A helix-borne glutamate, ringed by antibody side chains, marks the site studied here on a KH type-2 domain-containing protein from seed plants.

Target: MKNISLEVVREKLLDHIHQEIPYTLEHRLIDWKDLKDGSLRIEQHLIVSKPSQRRILIREKGSKIGRIGMEANEELRSIFKKDMHLIIQVRVA

Starting antibody Fv: VH: EVQLEQSGAELMKPGASVKISCKATGYSSDYKPMEWIKQRPGHSLEWIGEILPPLGLTYYNEKVKGKVTFTADASSNTAYMQLSSLTSEDSAVYYCARKEKENKYWGQGTTLTVSS VL: DIELTQSPATLSVTPGDSVSLSCRASQSVKEYLHWYQQKSHESPRLLIKYADDLVSGIPSRFSGSGSGTDFTLSINSVETEDFGVYFCQQTAGLTRTFGGGTKLDIK

In silico complex, binder last:
Amino acid sequence: MKNISLEVVREKLLDHIHQEIPYTLEHRLIDWKDLKDGSLRIEQHLIVSKPSQRRILIREKGSKIGRIGMEANEELRSIFKKDMHLIIQVRVA
Amino acid sequence: EVQLEQSGAELMKPGASVKISCKATGYSSDYKPMEWIKQRPGHSLEWIGEILPPLGLTYYNEKVKGKVTFTADASSNTAYMQLSSLTSEDSAVYYCARKEKENKYWGQGTTLTVSS
Amino acid sequence: DIELTQSPATLSVTPGDSVSLSCRASQSVKEYLHWYQQKSHESPRLLIKYADDLVSGIPSRFSGSGSGTDFTLSINSVETEDFGVYFCQQTAGLTRTFGGGTKLDIK
């Protein structure tokens, strides 16, 4: 399950980001928590080496990273058959 | 390009059971659910549920509980929907559908007519 | 289940007119709202995904807007091939649901 969550986010990252960033960034699972209502909270970080790379991912009010998160969340709910709260943060190392 | 090919039209008696197939051809990811949708003549689309073929995970709309069973054969890329205890309310066109990348692919539909 | 209410049920227009079709959800679906077109005797076709994202190959006269509970499909300068039924679908819940449809007819 945890590995599938990383693979789905990576797939959406590659769908939306066309430069070298998806191949050079570090991608970590930070938190995985079952909530009382039966849903799952997942937090992942995309760690880049330069502030300019972060700006590309969250450019235009974070529209790219927001879209990546939304599409990944929808797919993970369909795969695992449970509600998901996926949080993706972009950090500079 | 993915194509979804459904089995042919069925004419059935009340109380019978029927099994509709949906075969995916072309290149398709095996980790994508296959969805099933019902449409009665002149009515809207009704989402029946979905199956994840490699794991056999299913989710059914509560409204069809006990009526519908999903199965799949991952080796042939074929999903199946069985309807049991048929009534006239089951007369409809049934679609399979699958999301691939940026698009949604639909089968051509299977017309089921239940008539006494 | 999340209910989707589409209005109007039928819309009669002349080619060249611009139209807006409404979809309202019984609770927030955020941006998990999609639009389909269905022509007579055909399978549905995805037009707009995630409220406003036009699917590749769909004419630019189609656009979508909205978030939460109120959504709009717009067709700028309707063409004769656009007549048919339009459905919204939500994927925010585990049980997916469709709206009742809007039939776009020639006047």
């Amino acid at each position: 399950m945890k590995n599938i969550s990383l693979e789905v986010v990576r797939e959406k990252l590659l769908d939306h980001i066309h430069q070298e960033i998806p191949y050079t960034l570090e991608h970590r699972l930070i938190d995985w928590k079952d909530l009382k209502d039966g849903s799952l909270r997942i937090e992942q970080h995309l760690i880049v080496s330069k502030p300019s790379q972060r700006r590309i991912l969250i450019r235009e009010k974070g529209s790219k990273i927001g879209r990546i998160g939304m599409e990944a969340n929808e797919e993970l709910r369909s795969i695992f058959k449970k509600d998901m709260h996926l949080i993706i943060q972009v950090r500079v190392a | 390009e993915v194509q979804l090919e459904q089995s042919g039209a069925e004419l059935m008696k009340p109380g019978a059971s029927v099994k509709i197939s949906c075969k995916a051809t072309g290149y398709s990811s095996d980790y994508k659910p296959m969805e099933w949708i019902k449409q009665r003549p002149g009515h809207s689309l009704e989402w029946i549920g979905e199956i994840l073929p490699p794991l056999g995970l299913t989710y059914y709309n509560e409204k069809v509980k006990g009526k519908v069973t999903f199965t799949a054969d991952a080796s042939s890329n074929t999903a199946y929907m069985q309807l049991s205890s048929l009534t006239s309310e089951d007369s409809a066109v049934y679609y399979c559908a699958r999301k691939e990348k940026e698009n949604k692919y639909w089968g051509q539909g299977t017309t089921l007519t239940v008539s006494s | 289940d999340i209910e989707l209410t589409q209005s109007p049920a039928t819309l009669s227009v002349t080619p060249g007119d611009s139209v807006s079709l409404s979809c309202r959800a019984s609770q927030s679906v955020k941006e998990y709202l999609h639009w389909y077109q269905q022509k007579s005797h055909e399978s549905p076709r995805l037009l707009i995904k995630y409220a406003d994202d036009l699917v590749s190959g769909i004419p630019s006269r189609f656009s979508g807007s909205g978030s939460g509970t109120d959504f709009t499909l717009s067709i700028n300068s309707v063409e004769t091939e656009d007549f048919g039924v339009y459905f919204c679908q939500q994927t925010a819940g585990l049980t997916r649901t469709f709206g009742g449809g809007t039939k776009l007819d020639i006047k």

Structures and outcomes are all computed, so every statement about binding is a prediction. Numbering runs sequentially along each chain. Antibody residues are tagged VH or VL, and untagged ones, like that glutamate, Glu74, are the target's. The baseline is the best design so far.

## Design 1

Problem: VL Thr91 hydrogen-bonds to Glu74 and, through its backbone, to Arg77. Does T91Y strengthen binding?

Solution: No, predicted binding gets far weaker. No reliable pose emerges; tyrosine is probably too bulky beside Glu74.

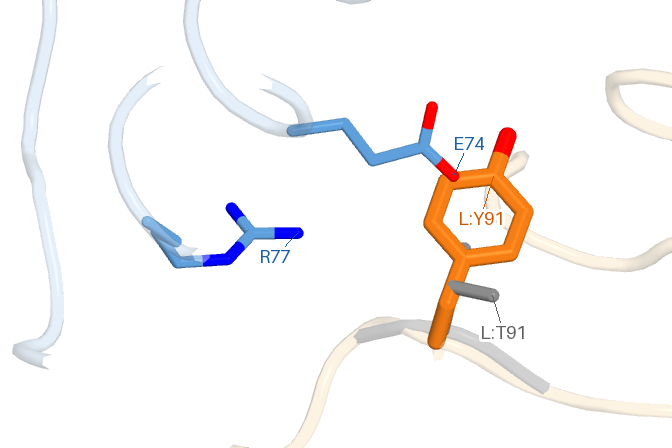
VL T91Y overlaid on the baseline pose near Glu74 and Arg77, with the old side chain gray, the new orange and target residues blue. Here and below, any dashes link polar atoms that lie close in one sampled model; some don't hold up in repeat predictions, and the text doesn't count them.

## Design 2

Problem: VL Tyr32 lies against Met70 and Glu74, and VL Asp52 pairs with Arg67. Is VL Y32D/D52S a stronger binder?

Solution: No, it is predicted to be far weaker, with uncertain placement. Acid beside Glu74 may be repelled, though either mutation could be responsible.

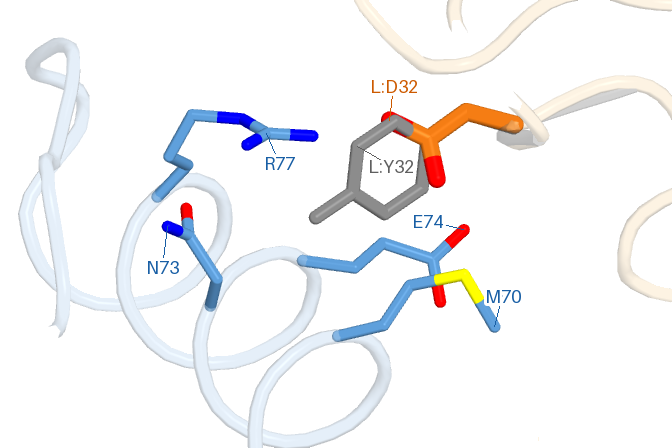
VL Y32D overlaid on the baseline pose near Met70, Asn73, Glu74 and Arg77.

## Design 3

Problem: VL Thr91 bonds to Glu74, while VL Leu94 rests on Lys81 and Lys82. Could VL T91V/L94V boost affinity?

Solution: No, modelled affinity falls sharply and the pose is unresolved. Valine lacks threonine's hydroxyl and leucine's reach, and either might matter.

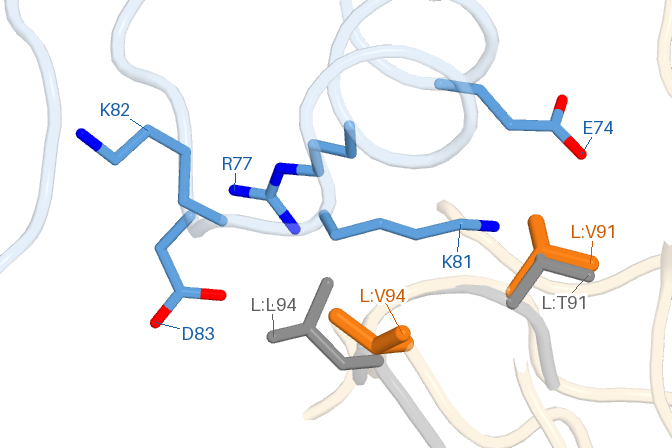
VL T91V/L94V with Glu74, Arg77, Lys81 and Lys82.

## Design 4

Problem: Does VL L94V alone, shortening the side chain against Lys81 and Lys82, strengthen binding?

Solution: No, predicted binding gets much weaker, with no dependable pose. This mutation alone can explain design 3, perhaps because valine cannot cover the lysines' hydrocarbon stems.

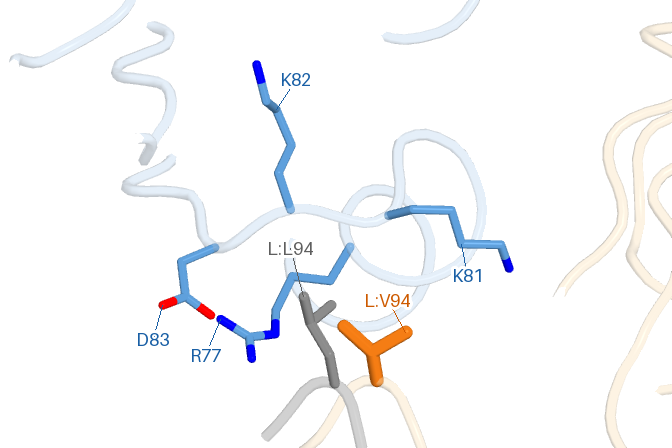
VL L94V with Arg77, Lys81, Lys82 and Asp83.

## Design 5

Problem: VH Leu57 grazes Ile79 and Lys81, and VL Leu94 meets both lysines. Is VH L57I/VL L94R a stronger binder?

Solution: No, it is computed to be far weaker and docks ambiguously. Arginine among positive charges is the likelier cause, though it is not tested alone.

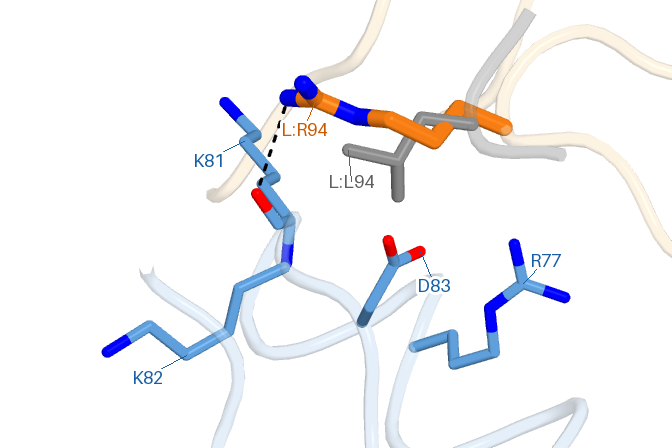
VL L94R with Arg77, Lys81, Lys82 and Asp83.

## Design 6

Problem: VL Asp52 and Asp53 both form salt bridges with Arg67, the latter near the like-charged Glu71. Could VL D52E/D53W boost affinity?

Solution: No, predicted binding stays level. VL Glu52 makes no lasting contact, VL Trp53 lies across Arg67, Met70 and Glu71, and VL Tyr32 gains a hydrogen bond to Asn73. The new contacts may offset the lost bridges.

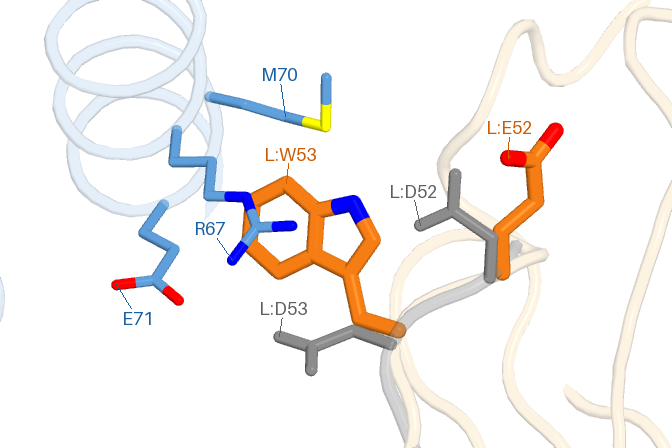
VL D52E/D53W with Arg67, Met70 and Glu71.

## Design 7

Problem: VL His34 and Tyr50 hydrogen-bond to Glu74, and the tyrosine also covers Met70 and Glu71. Does VL H34N/Y50Q strengthen binding?

Solution: No, modelled binding gets far weaker, leaving no convincing pose. Amides can donate hydrogen bonds but may not replace the rings' shape.

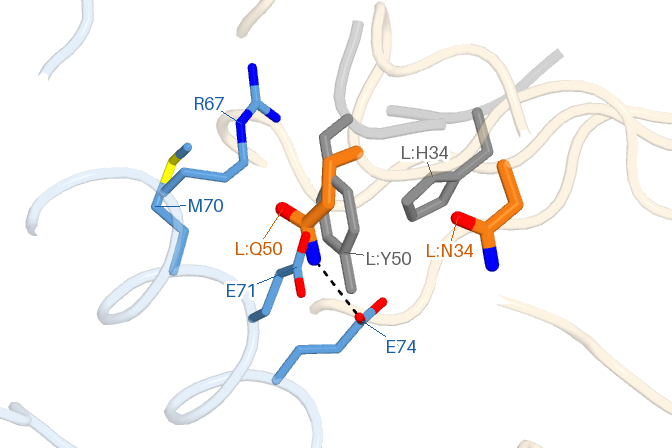
VL H34N/Y50Q with Arg67, Met70, Glu71 and Glu74.

## Design 8

Problem: VH Lys32 bridges Glu11 and Glu75, while VL Ala92 brushes Arg77. Is VH K32Q/VL A92G a stronger binder?

Solution: No, it is predicted to be much weaker, with unclear placement. Losing the charge between two glutamates is a plausible cause, though both mutations come together.

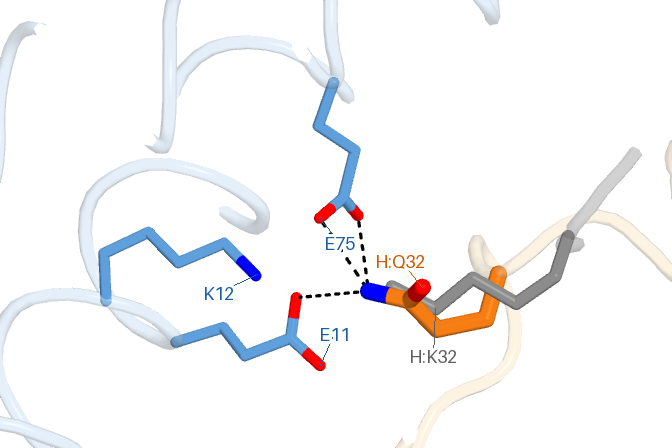
VH K32Q with Glu11, Lys12 and Glu75.

## Design 9

Problem: VH Glu50 engages Ser78 and Lys81, and VL Tyr50 bonds to Glu74. Could VH E50T/VL Y50L boost affinity?

Solution: No, expected affinity drops steeply and no pose is trustworthy. Threonine cannot form the Lys81 salt bridge, nor leucine the Glu74 hydrogen bond; either loss could matter.

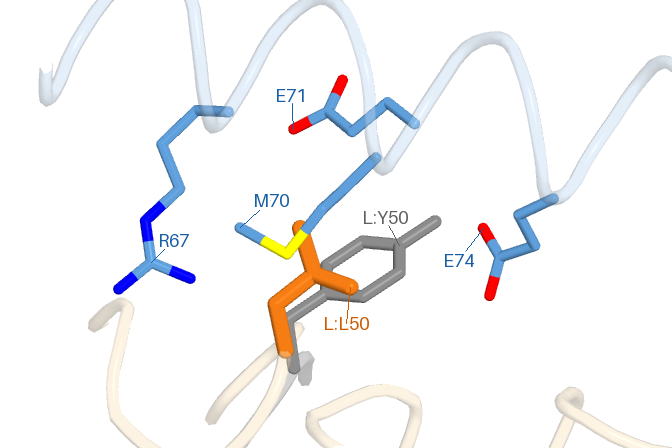
VL Y50L with Arg67, Met70, Glu71 and Glu74.

## Design 10

Problem: VH Lys99 forms a salt bridge with Glu74, which also bonds to VL Thr91. Does VH K99R/VL T91D strengthen binding?

Solution: No, predicted binding gets far weaker, without a settled pose. Arginine keeps the positive charge, so suspicion falls mainly on aspartate facing Glu74.

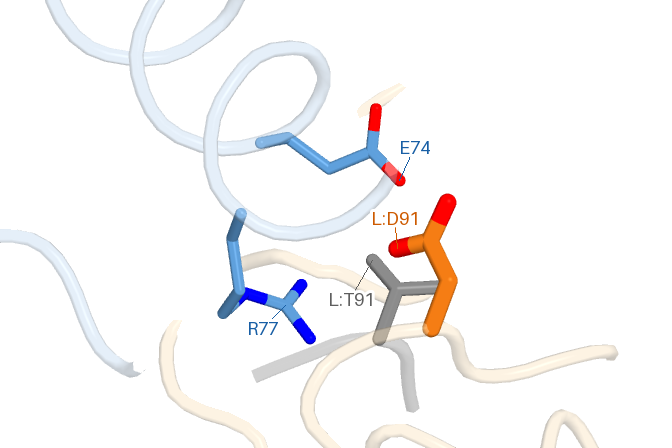
VL T91D with Glu74 and Arg77.

## Design 11

Problem: VH Leu57 only skims Ile79 and Lys81. Is L57E a stronger binder?

Solution: No, the two are predicted to be about equivalent, so the baseline stays. The glutamate just grazes Ile79 and forms no bridge to Lys81, suggesting a tolerant edge position.

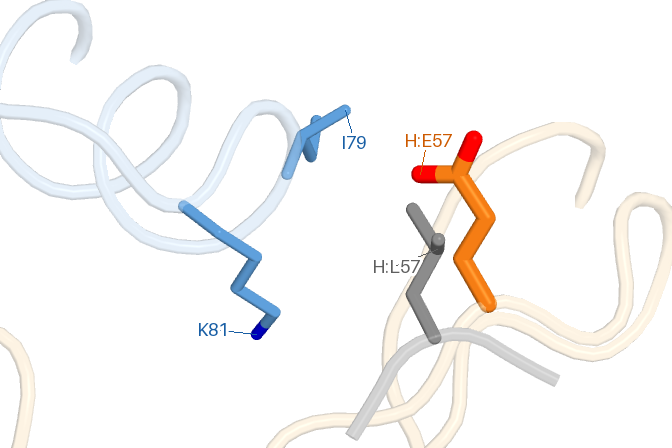
VH L57E with Ile79 and Lys81.

## Design 12

Problem: VL Asp53 pairs with Arg67, and VL Ala92 lightly touches Arg77. Could VL D53T/A92G boost affinity?

Solution: No, modelled affinity falls and the pose is doubtful. Threonine may surrender the salt bridge without tryptophan's compensating surface, but glycine's share is unknown.

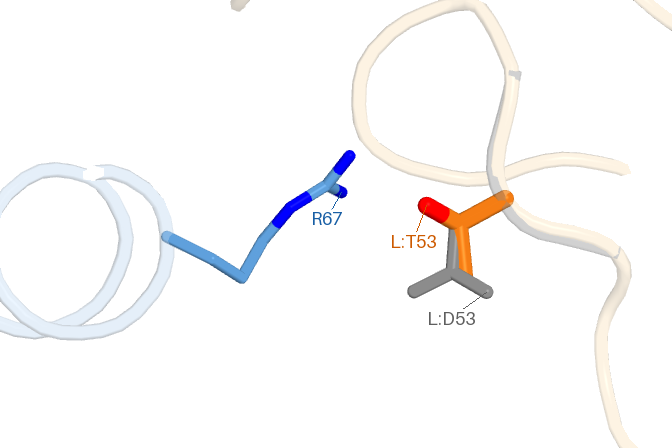
VL D53T overlaid on the baseline pose near Arg67.

## Design 13

Problem: VL Tyr50 spans Met70, Glu71 and Glu74. Does Y50G strengthen binding?

Solution: No, computed binding gets far weaker, with no credible pose. Glycine removes both ring and hydroxyl, and all three replacements tried here suggest that tyrosine fits this helix face particularly well.

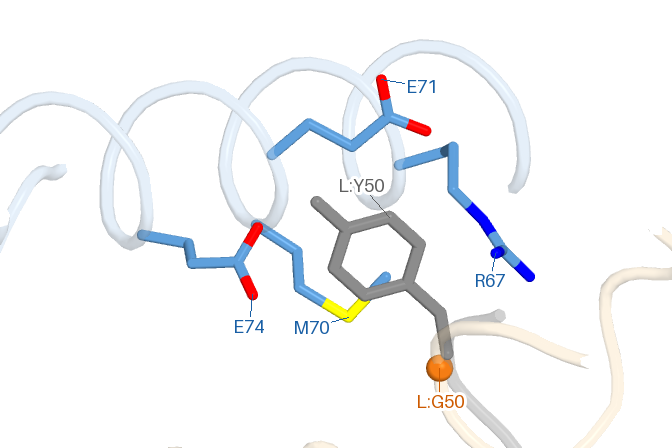
VL Y50G overlaid on the baseline pose near Arg67, Met70, Glu71 and Glu74.

## Design 14

Problem: VL Ala92 brushes Arg77, and VL Leu94 rests on Lys81 and Lys82. Is VL A92G/L94F a stronger binder?

Solution: Yes, it is predicted to be stronger and becomes the baseline. VL Gly92 makes a backbone hydrogen bond to Arg77. VL Phe94 contacts Arg77 and both lysines, adding a backbone bond to Lys81. Elsewhere, VH Lys99 switches from Glu74 to Glu75, and VH Glu50 releases Ser78. An aromatic ring plausibly suits these long basic side chains, but neither mutation is isolated.

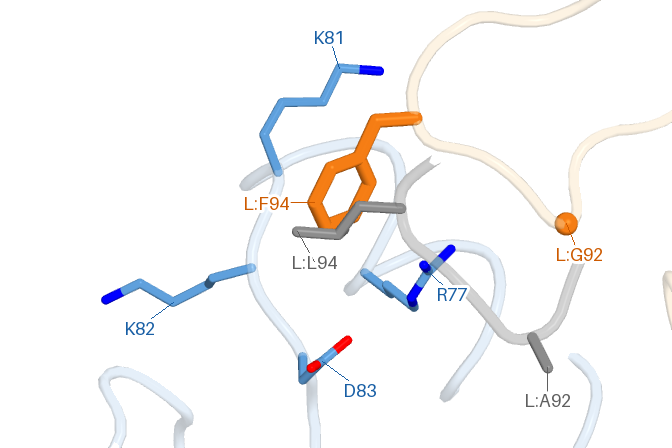
VL A92G/L94F with Arg77, Lys81, Lys82 and Asp83.

## Design 15

Problem: In the new baseline, VL Tyr32 contacts Met70 and Glu74, and VL Phe94 covers Arg77, Lys81 and Lys82. Could VL Y32F/F94R boost affinity?

Solution: No, predicted affinity drops sharply and placement is uncertain. As in design 5, arginine may be repelled, though the missing tyrosine hydroxyl could contribute.

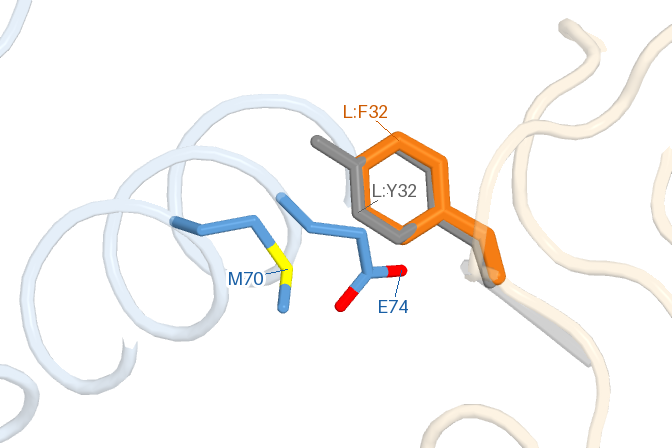
VL Y32F overlaid on the baseline pose near Met70 and Glu74.

## Design 16

Problem: VH Leu52 makes only glancing contact with Ile4, Ile79 and Phe80. Does L52T strengthen binding?

Solution: Yes, it strengthens predicted binding and joins the baseline. The threonine sits against Ile79 and hydrogen-bonds to its backbone and to Lys81. VH Tyr31 reaches Ile79, VH Leu55 reaches Phe80, and VH Glu50 regains Ser78, although VL Phe94 loses its backbone bond. A smaller, polar side chain probably lets the loop settle onto the helix end.

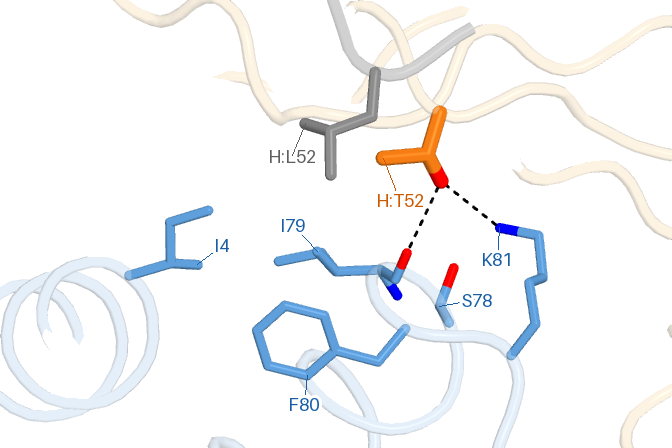
VH L52T with Ile4, Ser78, Ile79, Phe80 and Lys81.

## Design 17

Problem: Framework residue VL Lys49 pairs with Asp15, and the VL Gly92 backbone bonds to Arg77. Is VL K49E/G92R a stronger binder?

Solution: No, it is predicted to be far weaker. VL Arg92 keeps the backbone bond, but VL Glu49 has no stable partner. VL Tyr32 loses its hydrogen bond to Met70, while VH Lys101 gains one to Glu11. Charge reversal near Asp15 is the likelier cause, though unproven.

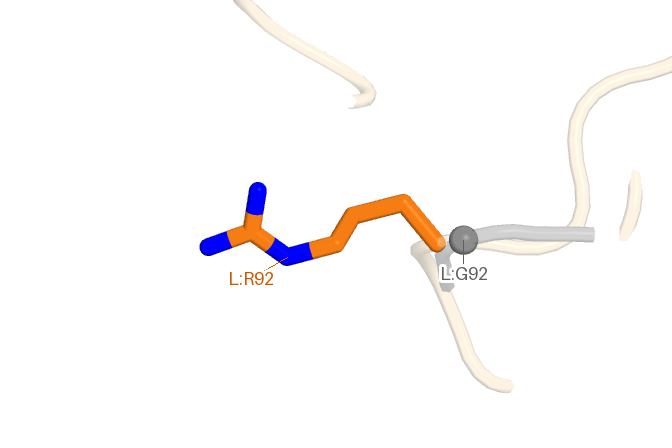
VL G92R, with no target residue near enough to draw.

## The overall best

Design 16 carries VL A92G/L94F and VH L52T. Its predicted binding is far better than the starting design's, and its modelled interface is moderately confident.

Final sequence: VH: EVQLEQSGAELMKPGASVKISCKATGYSSDYKPMEWIKQRPGHSLEWIGEITPPLGLTYYNEKVKGKVTFTADASSNTAYMQLSSLTSEDSAVYYCARKEKENKYWGQGTTLTVSS VL: DIELTQSPATLSVTPGDSVSLSCRASQSVKEYLHWYQQKSHESPRLLIKYADDLVSGIPSRFSGSGSGTDFTLSINSVETEDFGVYFCQQTGGFTRTFGGGTKLDIK

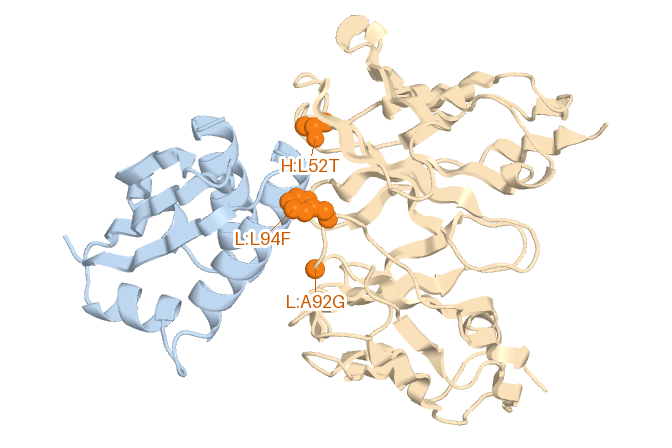
The final complex, with the target pale blue, the antibody pale orange and the mutated side chains as orange spheres.

## What this target wants

Around Met70 and Glu74, the predictions favor tyrosines at VL 32 and 50 and a small hydroxyl-bearing residue at VL 91. The basic patch of Arg77, Lys81 and Lys82 suits phenylalanine at VL 94, paired with glycine at VL 92. The helix end at Ile79 prefers threonine to leucine at VH 52.

They also favor keeping complementary charges: VH Lys32 between Glu11 and Glu75, VH Glu50 at Lys81, and VL Lys49 at Asp15, although each was changed only alongside another mutation. VH 57 and the VL 52/53 pair allow some variation.

The predictions discourage bulk at VL 91, valine or arginine at VL 94, removing the ring at VL 50, and adding acids beside Glu74 or Asp15.